# Designing a minibinder for an ATP-cone protein

The target is an ATP-cone domain-containing protein from an Oscillospiraceae bacterium.

Target sequence: MRIIKRSGQNEKFSLNKLRLSVTYASDRSGKPLNKGDLDVVVSEIMQIIGNRDSIKSVHIKMITAGVLYVLGFREISKQYSDFKV

Starting binder: MDRQERIDRIADFLEDLLDEIVFDPENDPDDAIDELYLAVELFERFLPGNPPQKERLLPIVDEIKDVVESFGPDELRKRRPEFLARIDEIRRI

This is the structural model for those sequences.
Amino acid sequence: MRIIKRSGQNEKFSLNKLRLSVTYASDRSGKPLNKGDLDVVVSEIMQIIGNRDSIKSVHIKMITAGVLYVLGFREISKQYSDFKV
Amino acid sequence: MDRQERIDRIADFLEDLLDEIVFDPENDPDDAIDELYLAVELFERFLPGNPPQKERLLPIVDEIKDVVESFGPDELRKRRPEFLARIDEIRRI
């Protein structure tokens, strides 16, 4: 799967990069996710993304923020939304 | 997490998104409108079956989009209490 950046550039999707971006926001929140909660968050994001050839980076950001918010990680969702790529 | 808690969290998220459009002058309104439609799609993920909340919310988000595109965020600000009340109705379905 390819990520389409705001610049129009293409990059390869990396699950590890997604996990790291969520971990970074989690660490800034003051109540970091444990590994189990992180796995659930990432799993929910990947199920929403599903099987597609490409996705805009802004859409990954919005999905991630939405999943964090709905699962009860409101502060982490806010920290993630403030994170710049 | 029970069904009512899921509904309330998604409604809270929609209301926070509406406030970002209205009160954050640096927010790109096209991105914020996309995020509203995404939030409606989250109902299908977190509420199994055919959730009636989605059918109630789509016309509201369509109207928010039309207001912002036709008249700008200041008109949405004037109508914010109306839109908040209509979003809140999904908590009672």

All structures and effects described here are a model's predictions, plausible but untested by experiment.

## 1. R9N/L42V

Problem: What happens when R9N/L42V shortens a side chain in each of the binder's first two helices?

Solution: Predicted affinity increases, and this variant becomes the working design. Asn9 keeps the arginine's hydrogen bond to the backbone of target Val70, though not the one to Leu71. Position 42 trades target Gly66 for Ile48, and binder Met1 and Phe43 gain contacts around Val70. Shorter side chains may let the helices settle against this hydrophobic patch, but neither mutation can take the credit alone.

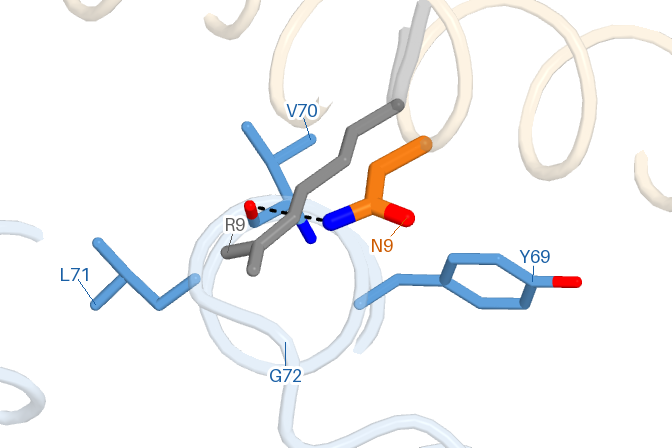
R9N beside target Val70 and Leu71, with the old side chain gray, the new one orange and target residues blue. The close-ups each come from a single predicted structure, whose polar contacts are dashed; the text follows the consensus of the predictions, so the two can differ.

## 2. D16N

Problem: Does it matter if D16N removes a charge from the first helix?

Solution: Predicted affinity holds about steady, so Asp16 stays. Its hydrogen bond to target Tyr69 disappears with the amide, while binder Asn9 gains one to the Tyr69 backbone. The two changes may offset each other.

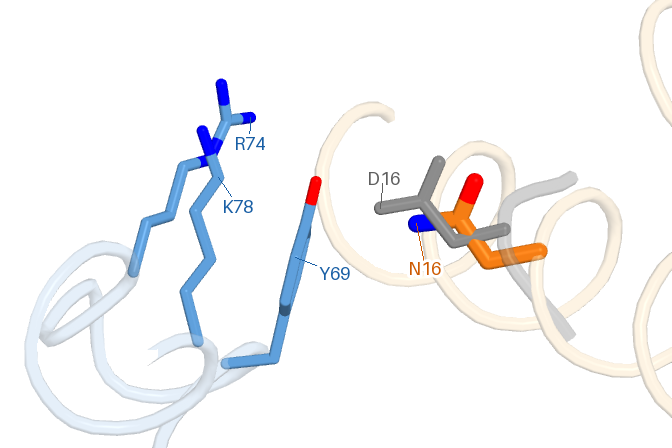
D16N with target Tyr69, Arg74 and Lys78.

## 3. R45Y

Problem: How does an aromatic ring fare in the second helix, through R45Y?

Solution: There is no clear change in predicted affinity, and the working design stands. Arg45 forms a salt bridge with target Glu44 and lies against Gln47, whereas tyrosine rests on Ile48. Binder Ile10 also loses target Val70. Hydrophobic contact seems to replace the polar pairing without a net gain.

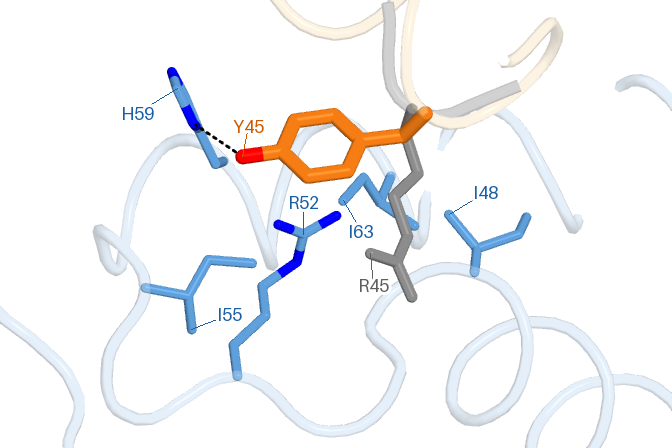
R45Y near target Ile48, Arg52 and His59, with the old binder laid onto the new pose.

## 4. M1V/N9V

Problem: What follows when M1V/N9V puts valine at the N-terminus and in the first helix?

Solution: Predicted affinity decreases sharply, and the variant is dropped. In the working design, Met1 covers target Val70 and Leu71, and Asn9 bonds to the Val70 backbone. Valine has less reach than methionine, and its side chain cannot hydrogen-bond. Either loss could matter, but the model cannot place this variant reliably, so its contacts are unknown.

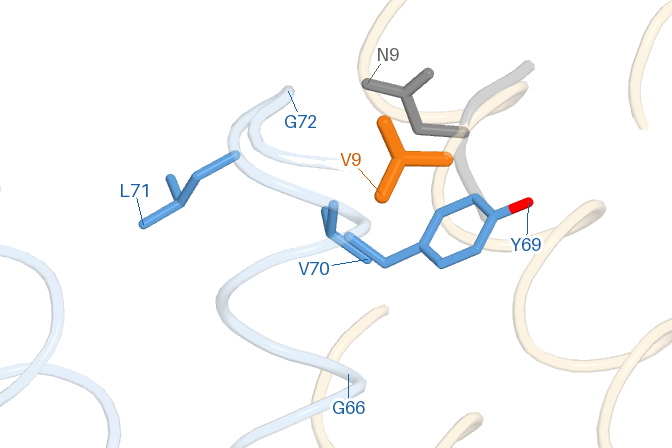
N9V near target Tyr69, Val70 and Leu71, with the variant laid onto the earlier design's pose.

## 5. D16E/F43Y

Problem: D16E/F43Y lengthens an acid and adds a hydroxyl to a ring; how does the design respond?

Solution: Predicted affinity decreases, so neither mutation is kept. Glu16 preserves the hydrogen bond to target Tyr69. Tyr43, however, loses the phenylalanine's contact with target Val70, and binder Val42 leaves target Ile48. This points tentatively to the hydroxyl disturbing hydrophobic packing.

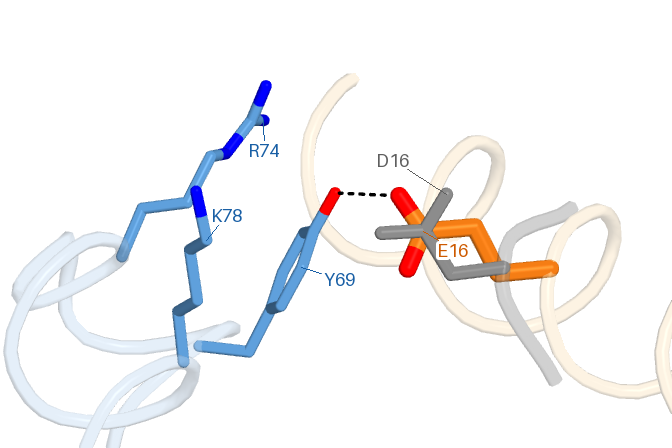
D16E with target Tyr69, Arg74 and Lys78.

## 6. E26D

Problem: What does E26D do in the loop between the first two helices?

Solution: Predicted affinity is essentially unchanged, and Glu26 remains. Neither acid makes a lasting contact with the target, and the charge is the same.

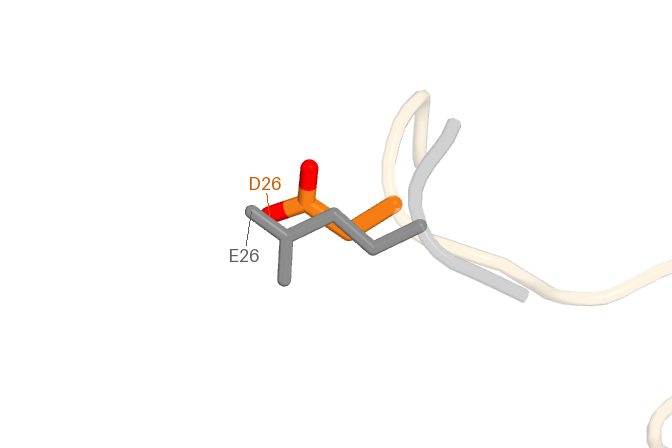
E26D, with no target residue close enough to be drawn.

## 7. E20N/E35G

Problem: What comes of E20N/E35G, which removes an acid from each of the first two helices?

Solution: The variant increases predicted affinity and becomes the working design. Position 20 has no steady target contact before or after, and Gly35 gives up most of the glutamate's contact with target Met62. Elsewhere, binder Asp31 meets target Val58, Asp34 hydrogen-bonds to His59, and Glu41 forms a salt bridge with Arg52. Clearing a charged side chain away from the nonpolar Met62 may let the second helix sit better, although E20N could also contribute.

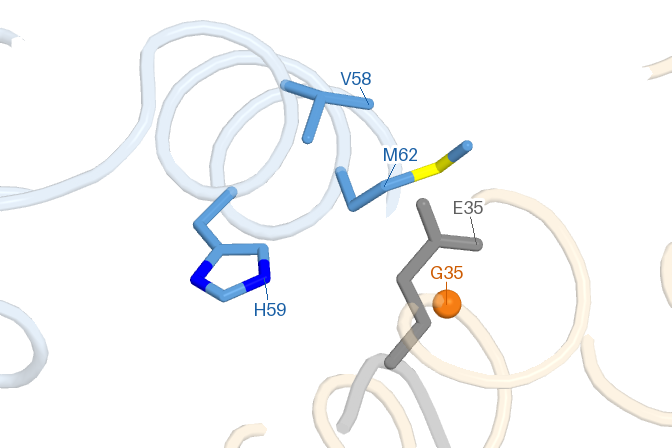
E35G with target Val58, His59 and Met62.

## 8. D16Q/E41L

Problem: How does D16Q/E41L, which neutralizes two more acids, compare?

Solution: Predicted affinity stays about level, and the variant is set aside. Gln16 loses the aspartate's hydrogen bond to target Tyr69 and its salt bridge with Arg74. Leu41 gives up the bridge to target Arg52 and only grazes Ile48. These polar pairs appear dispensable, perhaps because water competes for them.

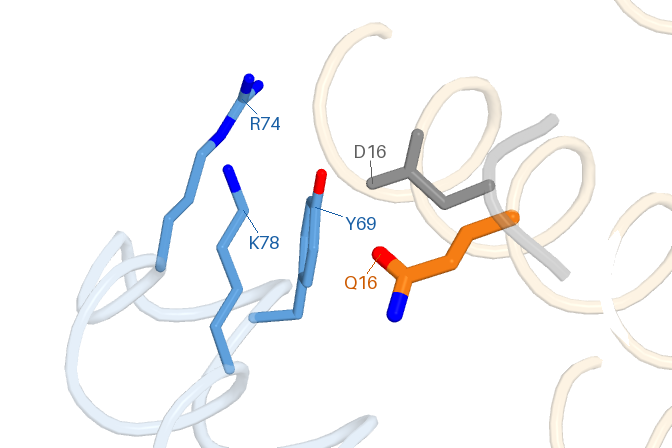
D16Q with target Tyr69, Arg74 and Lys78.

## 9. F13Y/D34N

Problem: What is the effect of F13Y/D34N, with a hydroxyl added in the first helix and a charge removed in the second?

Solution: No real shift in predicted affinity results, so the working design stays. Tyr13 lies over target Ala65, Gly66 and Tyr69 as phenylalanine does, adding hydrogen bonds to the backbone of Met62 and Gly66. Asn34 still touches target His59 but no longer bonds to it. Gain and loss may cancel, or both may be small.

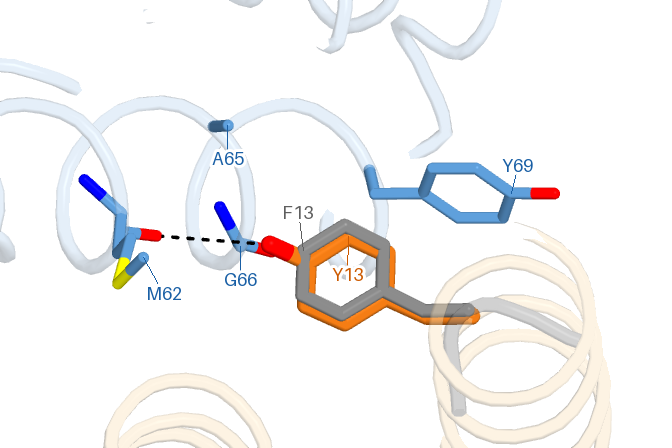
F13Y with target Met62, Ala65, Gly66 and Tyr69.

## 10. F13M/V42T

Problem: What if F13M/V42T replaces a ring with a flexible chain and makes a valine polar?

Solution: Predicted affinity decreases, and both mutations are discarded. Met13 reaches target Val70 but loses Ala65. Thr42 keeps target Ile48 while losing Gly66 and Val67, and the bridge from binder Glu41 to target Arg52 disappears. Binder Arg45 gains a hydrogen bond to target Gln47, but poorer hydrophobic coverage probably outweighs it.

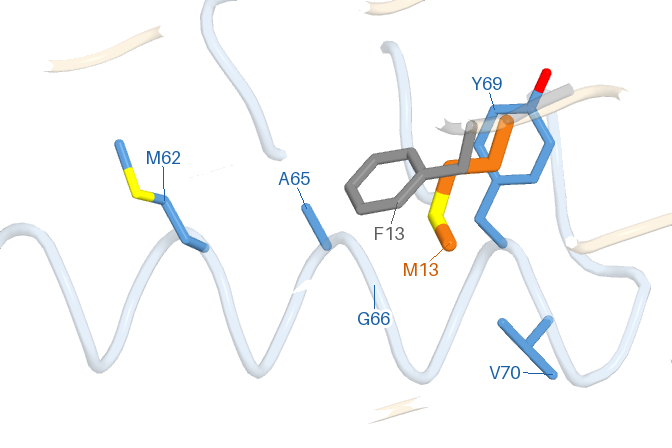
F13M with target Ala65, Gly66, Tyr69 and Val70.

## 11. R45H

Problem: How does a smaller, polar ring do at position 45, through R45H?

Solution: Predicted affinity increases, and His45 joins the working design. It retains the arginine's contacts with target Gln47 and Ile48 and replaces the salt bridge to Glu44 with a hydrogen bond. Unlike tyrosine, histidine engages both the polar and nonpolar parts of this site. It also has less flexibility to lose than arginine, which may explain its advantage.

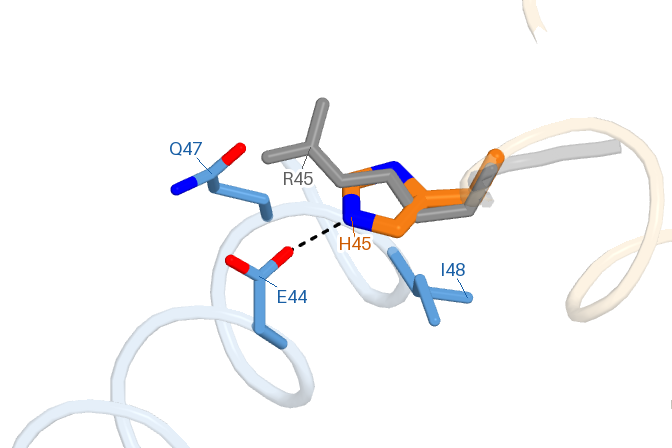
R45H with target Glu44, Gln47 and Ile48.

## 12. N9V/G35Y

Problem: What happens with N9V/G35Y, which pairs valine in the first helix with a large ring in the second?

Solution: The result is a decrease in predicted affinity, and the working design is retained. Tyr35 gains contact with target Val58 and Met62. Val9 touches target Tyr69 and Val70 but cannot make the backbone hydrogen bond, and binder Met1 and Arg6 lose their hold on the Val70 region. Both variants containing N9V do poorly, which implicates it, though the bulk of Tyr35 may also hurt.

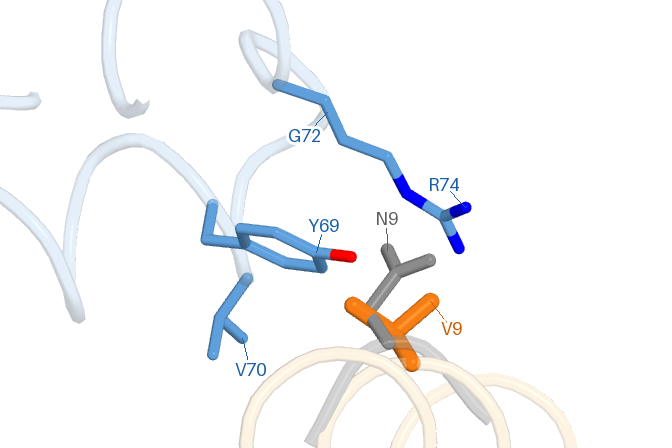
N9V with target Tyr69, Val70 and Arg74.

## 13. L38N

Problem: What does L38N change by making the middle of the second helix more polar?

Solution: Predicted affinity hardly moves, and the mutation is not adopted. Asparagine meets target His59, Met62 and Ile63, just as leucine does. Target Arg74 loses its salt bridge with binder Asp16 and touches Asp12 instead. Position 38 apparently does not need a large hydrophobic side chain.

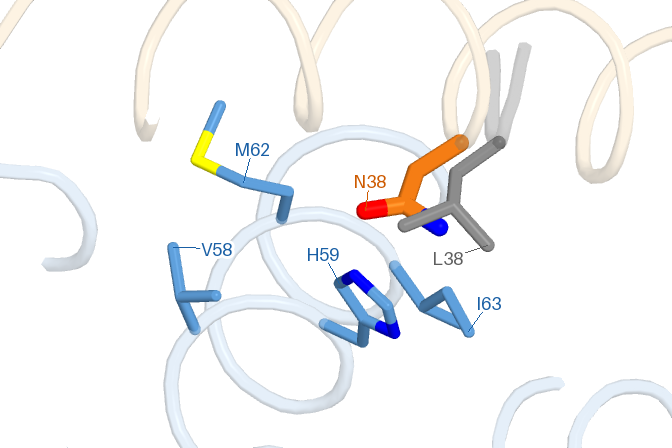
L38N with target His59, Met62 and Ile63.

## 14. A32S/L38A

Problem: How does the second helix respond to the small side chains of A32S/L38A?

Solution: Predicted affinity increases, making this the new working design. Ser32 only brushes target Phe83, while Ala38 keeps Met62 and Ile63 and releases His59. Binder Asp28 and Asp31 gain salt bridges with target Arg6 and Lys61, respectively, and target Arg74 again leaves Asp16 for Asp12. Alanine may permit a closer approach, although its effect is not separated from that of Ser32.

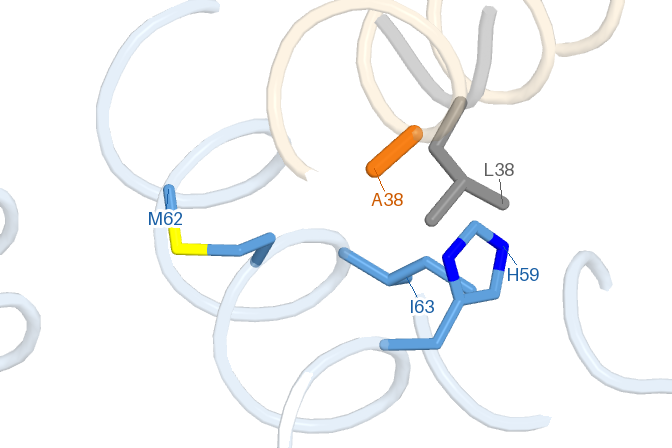
L38A with target His59, Met62 and Ile63.

## 15. F13V/A38M

Problem: What if F13V/A38M shifts bulk from the first helix to the second?

Solution: A large decrease in predicted affinity rules this variant out. Val13 keeps only target Tyr69, uncovering Ala65 and Gly66. Met38 adds target His59, but binder Glu41 loses its hydrogen bond to that residue, and Asp31 loses its bridge to target Lys61. A gap at 13 and crowding at 38 are both plausible causes.

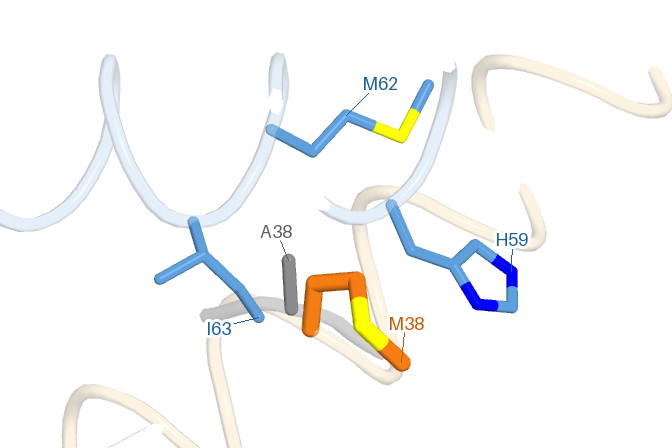
A38M with target His59, Met62 and Ile63.

## 16. I10H/F13M

Problem: How does I10H/F13M fare, with both mutations in the first helix?

Solution: Predicted affinity decreases, leaving the working design as it is. His10 still touches target Val70, though with a more polar surface. Met13 again loses target Ala65. Every variant lacking an aromatic ring at 13 does worse, suggesting that a flat ring suits the shallow surface over Ala65 and Gly66, although each carries a second mutation.

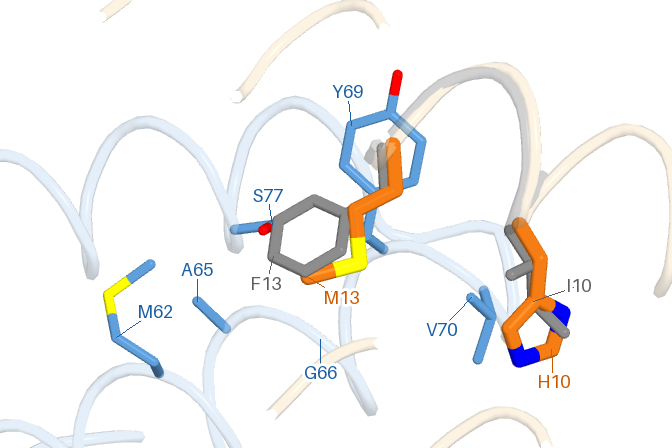
I10H/F13M with target Ala65, Gly66, Tyr69 and Val70.

## 17. M1W/N9D

Problem: What results from M1W/N9D, which enlarges the first residue and puts a charge at position 9?

Solution: The pair decreases predicted affinity and is rejected. Trp1 touches target Val70 as well as Leu71. Asp9 turns a hydrogen bond with target Arg74 into a salt bridge, but its carboxylate cannot donate to the Val70 backbone. Binder Val42 also loses target Val67 and Val70. As with Val9, the missing backbone bond is a likely cost, though tryptophan may share the blame.

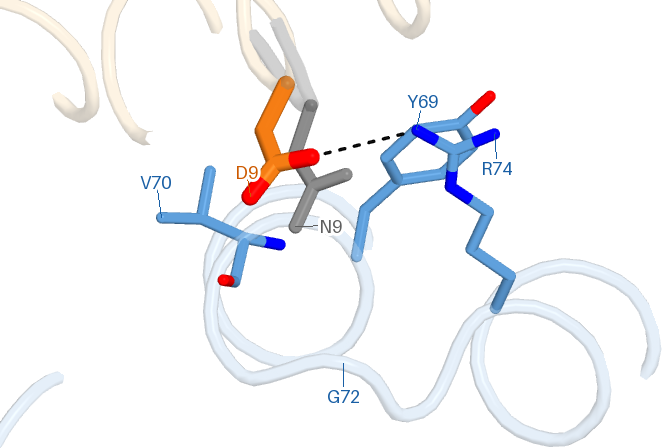
N9D with target Tyr69, Val70 and Arg74.

## 18. I10S

Problem: What happens when I10S makes a first-helix residue small and polar?

Solution: Predicted affinity is much the same, and Ile10 is retained. Serine gives up most of the contact with target Val70. Binder Val42 gains target Ile63, while Asp31 loses its bridge to target Lys61. The contact from position 10 seems to contribute little.

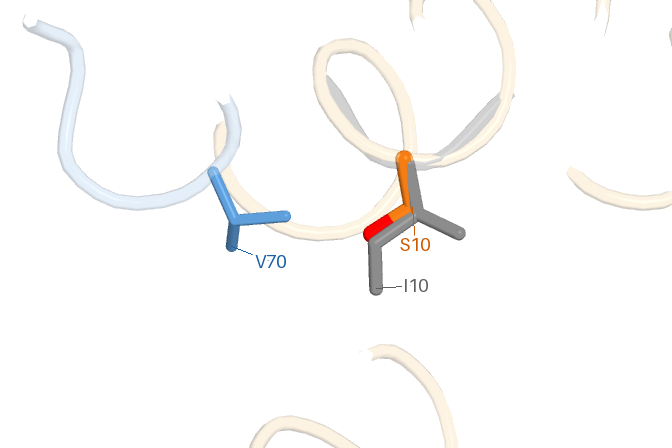
I10S with target Val70.

## 19. Y37K

Problem: What does Y37K do by exchanging a second-helix ring for a positive charge?

Solution: Predicted affinity increases, and Lys37 is carried forward. Both side chains only skim target His59, so local contacts do not explain the gain. Farther away, binder Phe13 and Asp16 reach target Phe83, and Leu17 meets Met62, while the Asp28 and Asp31 bridges to target Arg6 and Lys61 are lost. The binder may be settling into a slightly different position.

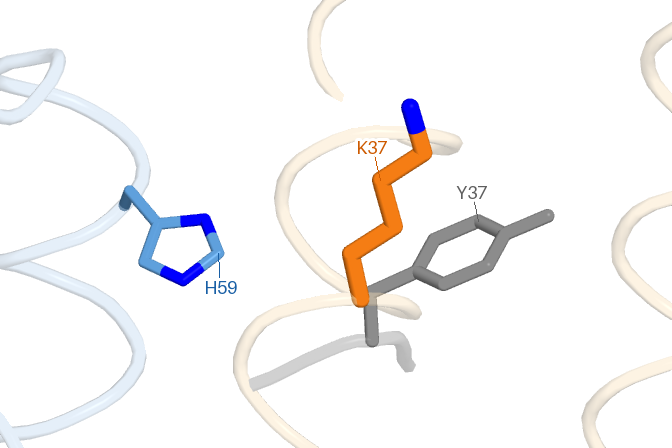
Y37K with target His59.

## The final design

The best design overall carries R9N/E20N/A32S/E35G/Y37K/L38A/L42V/R45H. Its predicted affinity is far higher than that of the starting binder, and its interface is modelled with confidence.

Final binder: MDRQERIDNIADFLEDLLDNIVFDPENDPDDSIDGLKAAVEVFEHFLPGNPPQKERLLPIVDEIKDVVESFGPDELRKRRPEFLARIDEIRRI

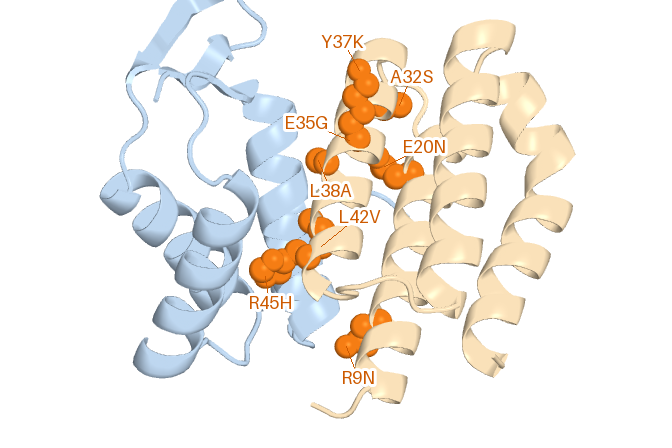
The final complex, with the target pale blue, the binder pale orange and side chains that differ from the start as orange spheres.

## What this target wants

The predictions favor covering the target helix from Met62 to Leu71. That means an aromatic ring at binder position 13 over Ala65, Gly66 and Tyr69, with hydrophobic support from Met1, Val42 and Phe46, the last never varied. Position 9 appears to need a hydrogen-bond donor for the backbone of target Val70, and asparagine serves well.

In the binder's second helix, the favored designs have small residues at 35 and 38 facing target Met62, lysine at 37, and histidine at 45 beside target Glu44, Gln47 and Ile48. Binder positions 10, 16, 26, 34 and 41 tolerate at least some substitutions, and individual salt bridges seem to matter little.

The predictions argue against losing the ring at 13 or placing valine or aspartate at 9. They also caution against tyrosine at 35, methionine at 38, and added hydroxyls at 42 or 43. All of these warnings come from paired mutations, so none is established for a single position.